The starting design is a 66-residue minibinder built from β-strands and loops, and it has no reliably predicted position on its target, the small ribosomal subunit protein bS6 from Nitrospirota.

Target sequence: MNIMSTYEAIFIINANLPDDETAGVIKKMQDVVAKQGGEIVTFEDWGKKKLAYEVQKQKRGHYVYFRMKGGAAMVSELERQFKLTDTVIRYLIVKLVKELRVRPPAKEKKSGPKKDAPRAASAGPAAASSGA

Starting binder: DDELIPEGEPRLVMAFDEDDSIRIYEAEGRARFSSGSIRRVTYYLWVRVDPNGRPRIIRVNLPRVQ

Here is the predicted structure of the unmutated complex.
């Protein structure tokens, strides 16, 4: 018996591919989900966007979003396929959870969220929610 | 009513650099469950930055495997 959960995946496809090859990559990943007994609940093609930083010498990428229901086997196989597919330049698969709250950090962040002060300087790409 | 207790600095793992941007961070922390048990977890924060530069957490996720 597998436990079914809801997951979200974002993957970035090489923006230099012809449209038909891009669609083929998307279809491949949709088929992976279905073959593993999963379901894509929401599919969003976010299109080509400027990357926040260069990936594989590329400044743009084609972003695709899945919300999907399935078991661990679906997620493992999808990740394997992302890793094996050279035209997928980056991906992230995460588990959607219900009411999970994050306690404010008490010991690490010196910048107070109440100040609208210089968040941009401390919000470099490595910084977290203070990235505003 | 589970709660995450952050530990350490989050790490940016996905972003777009567009006008309406979402940034996804990976962070470490401890999950405190209503049962009283505490486990170390990695978690993900989706932060949306509006055109005025104001961030807000719009989603929290767990790793695909615990």
């Amino acid at each position: 018996m597998n436990i079914m959960s809801t997951y979200e995946a974002i993957f970035i496809i090489n923006a230099n591919l012809p449209d038909d090859e891009t669609a083929g990559v998307i279809k491949k990943m949709q088929d992976v989900v279905a073959k593993q007994g999963g379901e894509i609940v929401t599919f969003e093609d976010w299109g080509k966007k400027k990357l926040a930083y260069e990936v594989q010498k590329q400044k743009r990428g084609h972003y695709v979003y899945f919300r999907m229901k399935g078991g661990a086997a679906m997620v493992s196989e999808l990740e394997r396929q992302f890793k094996l597919t050279d035209t997928v330049i980056r991906y992230l698969i995460v588990k959607l959870v219900k009411e999970l709250r994050v306690r404010p950090p008490a010991k690490e962040k010196k910048s107070g969220p109440k100040k609208d002060a210089p968040r941009a300087a401390s919000a470099g790409p490595a910084a977290a929610s203070s990235g505003a | 009513d589970d709660e995450l207790i952050p530990e350490g600095e989050p790490r940016l793992v996905m972003a777009f650099d567009e006008d309406d941007s979402i940034r996804i961070y990976e962070a470490e922390g401890r999950a405190r469950f209503s049962s009283g048990s505490i486990r170390r977890v990695t978690y993900y924060l989706w932060v949306r930055v509006d055109p005025n530069g104001r961030p807000r957490i719009i989603r929290v996720n767990l790793p695909r495997v615990q």

All structures and changes in binding described here come from a computational model that scores predicted interfaces, not from measurement. Every edit is made to the binder, and each variant is built on and compared with the best design so far, the incumbent.

The first variant carries Leu12→Phe, in the second strand, and is expected to be a weaker binder. A branched aliphatic side chain gives way to a larger aromatic one, but neither design settles on the target, so no contact explains the drop. The starting design remains the incumbent.

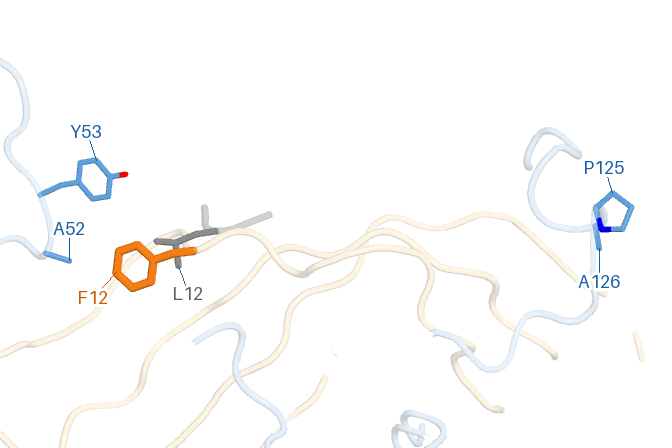
Leu12→Phe near target Ala52, Tyr53, Pro125 and Ala126, with the old side chain in gray, the new one in orange and the target's residues in blue. Each close-up shows one of several predicted models, with close polar atoms joined by dashes; a bond that most other predictions lack is treated as absent in the text.

Leu4→Ile, in the first strand, leaves the modelled interaction about the same. These side chains match in size and hydrophobicity and differ in where they branch. The placement on the target is still uncertain, and Leu4 stays.

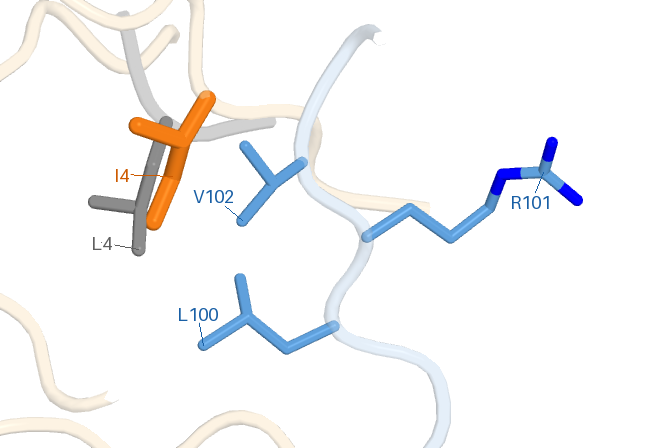
Leu4→Ile, shown with target Leu100, Arg101 and Val102.

With Pro63→Arg, in the fifth strand, the variant is inferior by the score. The edit frees the backbone from proline's ring and adds a long, positively charged side chain. There is no dependable pose before or after from which to read a cause, and the edit is dropped.

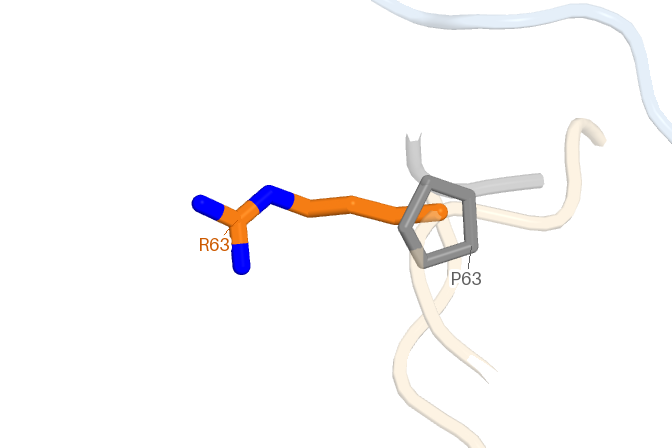
Pro63→Arg, with no target residue close enough to be drawn.

Phe16→Ile and Asn61→Gln, made together, give a variant that is less likely to bind, by the model. The former removes an aromatic ring from a loop, and the latter lengthens an amide side chain in the fifth strand. The binder still has no settled position, and the loss cannot be assigned to either edit. Neither is kept.

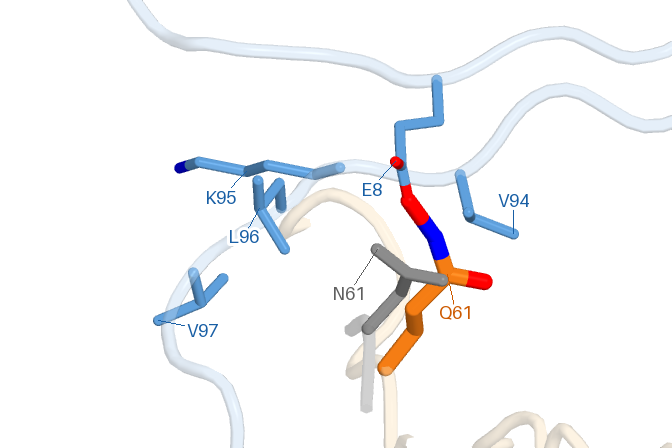
Asn61→Gln, shown with target Glu8, Val94, Lys95, Leu96 and Val97.

When Glu3→Ser is paired with Val47→Phe, the modelled interaction gets weaker. The first strand loses a negative charge while the fourth gains a bulky ring. With the docking still unresolved, the contacts offer no explanation, and both edits are discarded.

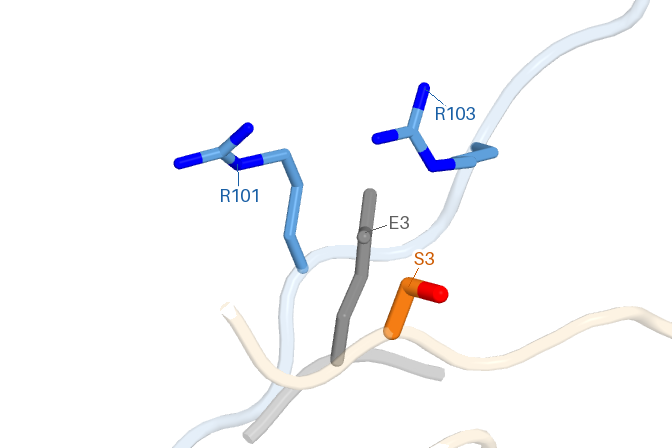
Glu3→Ser, shown with target Arg101 and Arg103.

The loop edit Asp17→Gly yields a variant expected to bind more weakly. Glycine removes the carboxylate and allows the backbone more freedom. Either change could matter, but there is no trustworthy interface in which to tell them apart. Asp17 is retained.

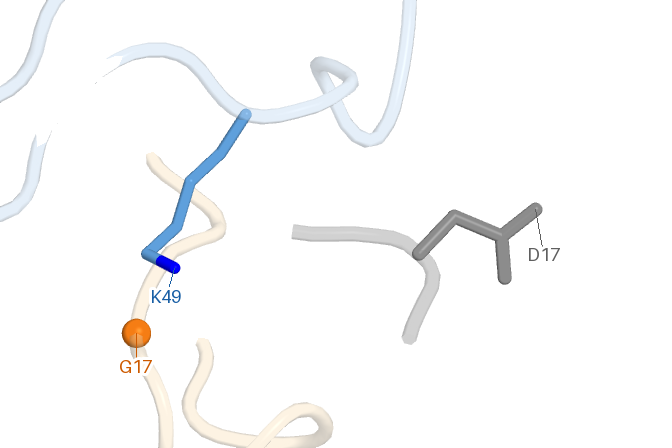
Asp17→Gly near target Lys49, with the old binder laid onto the new pose.

Pro63→Ser makes the modelled interaction far stronger. Where the proline design had no defined position, this variant docks, and Ser63 forms a hydrogen bond to the backbone of target Lys95, in a strand. Proline lacks a backbone NH and fits poorly into regular strands, so replacing it may help the binder's fifth strand lie along the target. That cannot be the whole reason, since arginine also removed the proline and fared worse. The likelier reading is that this site suits a small, uncharged polar side chain that can bond to nearby backbone. The Ser63 variant becomes the incumbent.

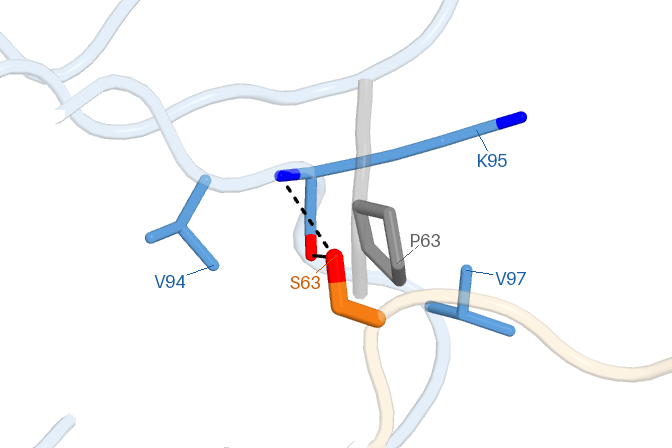
Pro63→Ser, shown with target Val94, Lys95 and Val97.

Asn61→Gln, now alone and on a docked binder, is about level with the incumbent by the score. Asn61 hydrogen-bonds to the backbone of target Lys95 and rests against Leu96. The longer glutamine keeps the Leu96 contact but bonds to target Glu8 instead, and binder Asp1 picks up a salt bridge with target Arg101. Either amide finds a polar partner, which may be why the exchange makes so little difference. Asn61 stays.

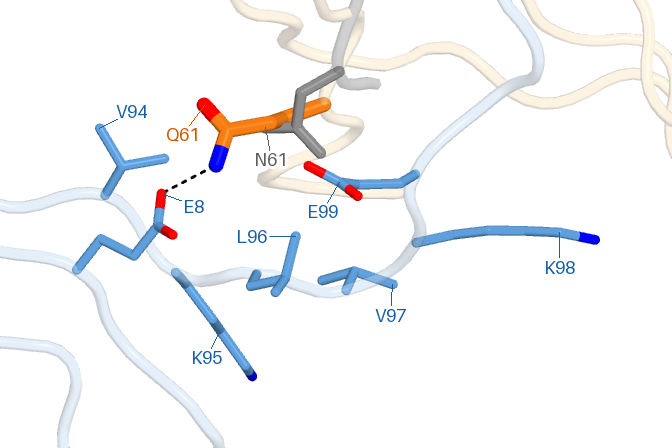
Asn61→Gln, shown with target Glu8 and the stretch from Val94 to Glu99.

With Arg59→Tyr, in the fifth strand, the design is expected to be a far weaker binder. Arg59 forms salt bridges with target Glu8 and Glu99 and lies against the latter, although the like-charged target Arg67 is close by. Tyrosine loses these interactions and touches target Pro118 instead, and the pose shifts. A neutral aromatic ring appears to be a poor substitute for a cation beside these glutamates. The edit is rejected.

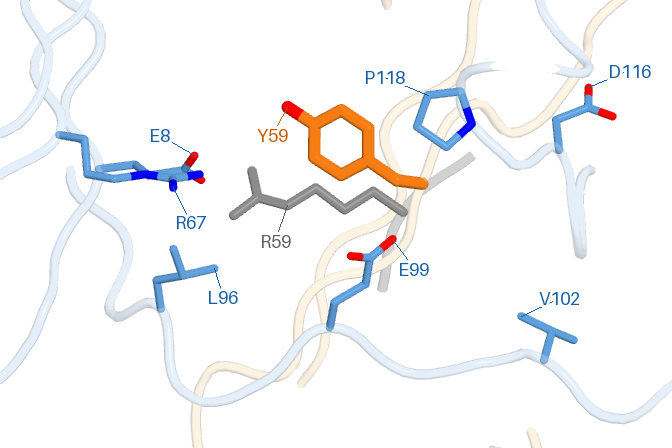
Arg59→Tyr, shown with target residues including Glu8, Arg67, Glu99 and Pro118.

Phe16→Met brings no appreciable change in the modelled interaction. The flexible methionine lies against the same target residues as the phenylalanine did: Trp46, Lys49 and Tyr63. The binder moves, and its own Trp46 comes into contact with the target's Trp46. An aromatic ring therefore seems dispensable at this loop position, though with no clear gain the incumbent keeps Phe16.

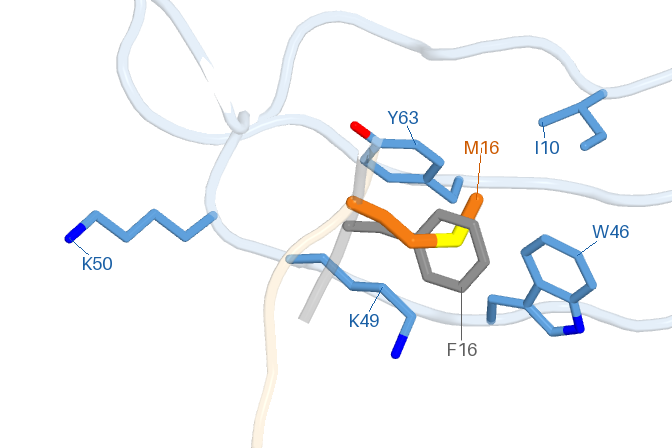
Phe16→Met, shown with target Ile10, Trp46, Lys49, Lys50 and Tyr63.

The Arg59→His variant is far less likely to bind, by the model. Histidine still reaches target Glu8 and Glu99, and still lies against Glu99, but hydrogen bonds replace the salt bridges. As the pose shifts, binder Leu4 leaves target Leu100 and binder Met14 leaves target Ile12. New contacts form between binder Glu18 and the backbone of target Lys50, binder Asn61 and target Glu8, and the Trp46 residues of the two chains, yet they do not compensate. Histidine is shorter than arginine and mostly neutral, so together with the tyrosine result this suggests that the site needs a positive charge on a long side chain. Arg59 stays.

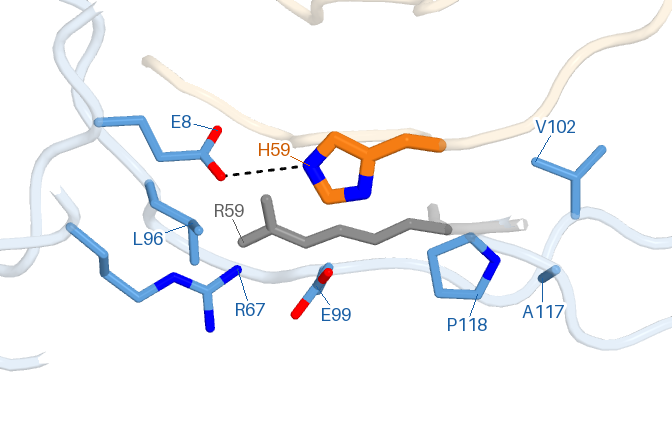
Arg59→His, shown with target residues including Glu8, Arg67, Leu96 and Glu99.

Tyr44→Phe in the fourth strand and Val65→Ile in the fifth together make a variant that is superior by the score. Phe44 sits against target Val94, as the tyrosine did, but without the polar hydroxyl. Val65 only grazed target Val97, whereas the isoleucine, larger by one carbon, packs against it. The pose also adjusts, bringing binder Trp46 onto target Trp46. Both edits plausibly suit these nonpolar valines, but neither is tested alone, so the credit belongs to the pair. Both pass into the new incumbent.

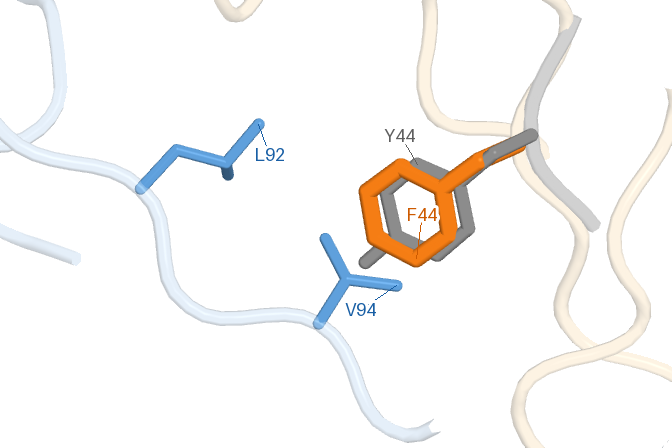
Tyr44→Phe near target Leu92 and Val94, with the old binder laid onto the new pose.

After Phe16→Asp, the modelled interaction gets stronger. Aspartate gives up the ring's contact with target Trp46, stays against Lys49 and Tyr63, and adds a salt bridge to Lys49. The binder shifts so that its Asp17 meets target Lys50, its Glu18 hydrogen-bonds to the Lys50 backbone, and its Trp46 reaches target Tyr65. Binder Arg59 no longer packs against target Glu99 but keeps the salt bridge. Since methionine merely matched phenylalanine, the gain probably comes from placing a negative charge beside the target's lysines and from the reseating of the loop. Asp16 is carried forward in the new incumbent.

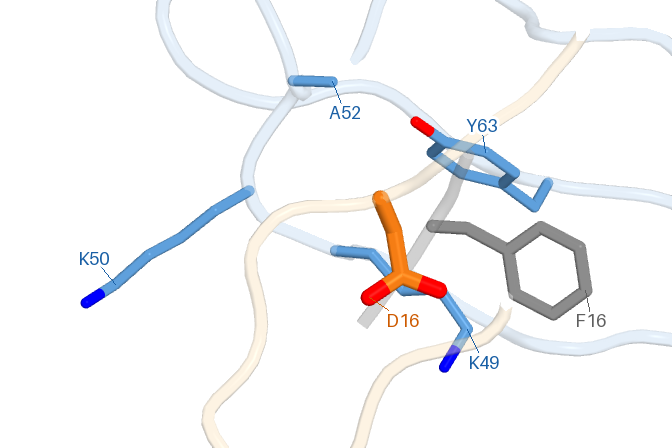
Phe16→Asp near target Lys49, Lys50, Ala52 and Tyr63, with the old binder laid onto the new pose.

Arg56→Pro, in the fifth strand, is far inferior by the score. Neither residue makes a lasting contact with the target, so the effect appears to be indirect. The pose changes, and binder Arg59 loses its salt bridge with target Glu99 while returning to pack against it. Binder Ile22 now touches target Trp46, and binder Trp46 touches target Glu8. Proline may distort the strand that presents Arg59 a few residues along. The edit is not kept.

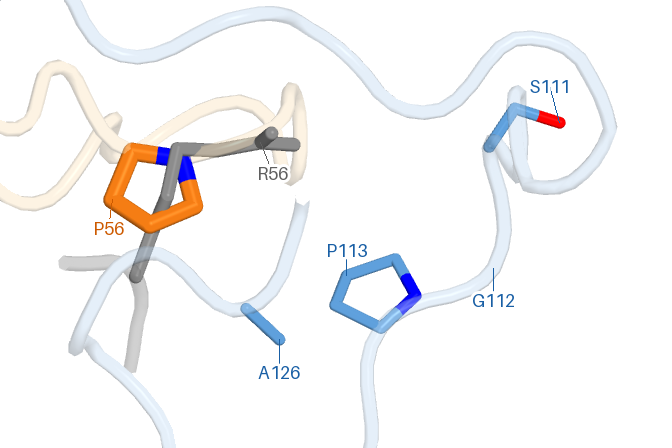
Arg56→Pro, shown with target Ser111, Gly112, Pro113 and Ala126.

The Pro55→Leu variant is about as likely to bind as the incumbent, by the model. This fifth-strand position has no persistent contact with the target as either proline or leucine. Removing a proline is evidently not useful in itself, and the added hydrophobic surface finds no partner. Pro55 remains.

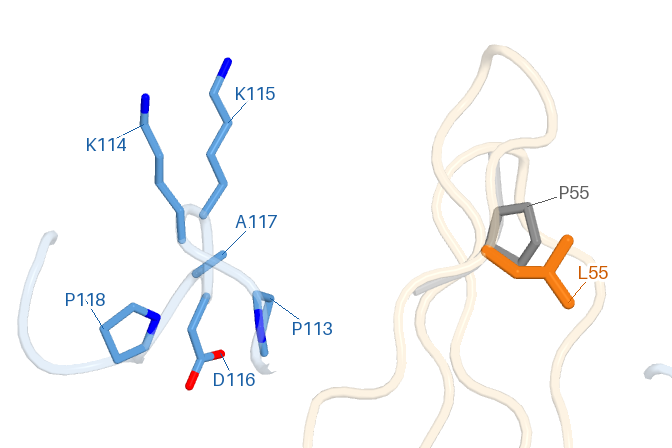
Pro55→Leu, shown with the target stretch from Pro113 to Pro118.

Combining Glu9→Gln, in a loop, with Arg54→Lys, in the fifth strand, leaves the expected binding essentially unchanged. One edit neutralizes an acid and the other exchanges positive side chains. The pose moves, but neither position engages the target consistently before or after, which fits the flat result. The incumbent stands.

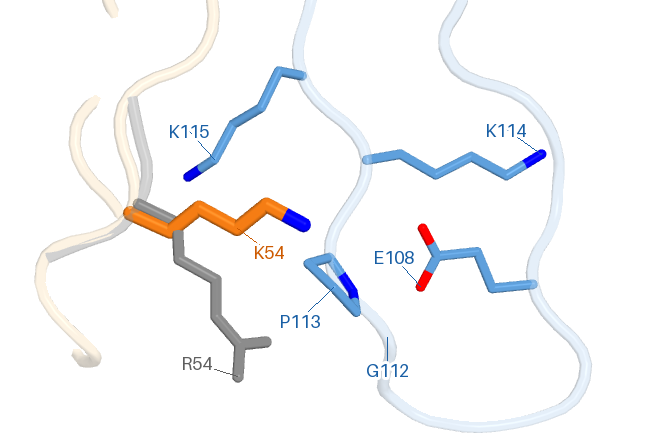
Arg54→Lys, shown with target Glu108, Gly112, Pro113, Lys114 and Lys115.

The best design overall carries Pro63→Ser, Tyr44→Phe, Val65→Ile and Phe16→Asp. It is expected to be a far stronger binder than the start, and its interface is predicted with confidence.

Final binder: DDELIPEGEPRLVMADDEDDSIRIYEAEGRARFSSGSIRRVTYFLWVRVDPNGRPRIIRVNLSRIQ

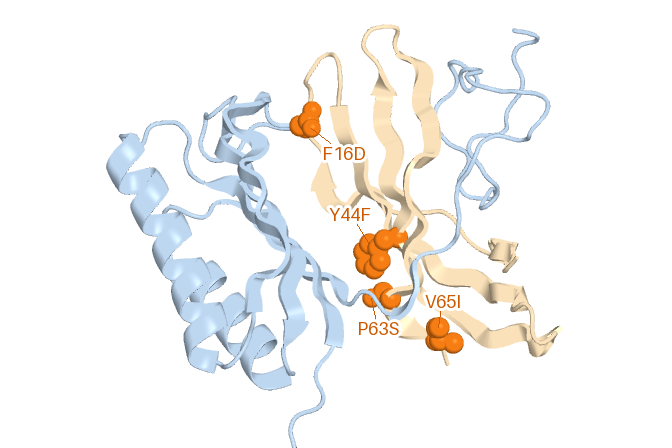
The whole final complex, with the target in pale blue, the binder in pale orange and the side chains that differ from the start as orange spheres.

On this target, the predictions favor a binder that lays a strand along the stretch from Lys95 to Leu100. Binder Val60 pairs backbone to backbone with target Leu100, and Leu62 with Val97 and Lys98. Position 63 does best with a small polar side chain, serine, bonding to the Lys95 backbone, while position 61 accepts either amide. Position 59 calls for arginine to bridge target Glu8 and Glu99. Acidic residues suit the target's lysines, with binder Asp16 at Lys49 and Asp2 at Lys98, while Asp17 and Glu18 hold the Lys50 backbone.

Nonpolar side chains cover much of the rest in the model. Binder Phe44 and Ile65, favored as a pair, meet target Val94 and Val97, and binder Leu4 meets Leu100. Binder Val13, Met14 and Ile24 gather around target Leu92, with Met14 also reaching Ile10 and Ile12, and binder Trp46 lies against target Ile10, Trp46 and Tyr65. Most of these placements are seen in the predicted complex without being tested individually. The predictions argue against proline at binder positions 56 and 63, arginine at 63, and tyrosine or histidine in place of Arg59, and they show no benefit from the edits tried at 9, 54 and 55, which lack a steady partner on the target.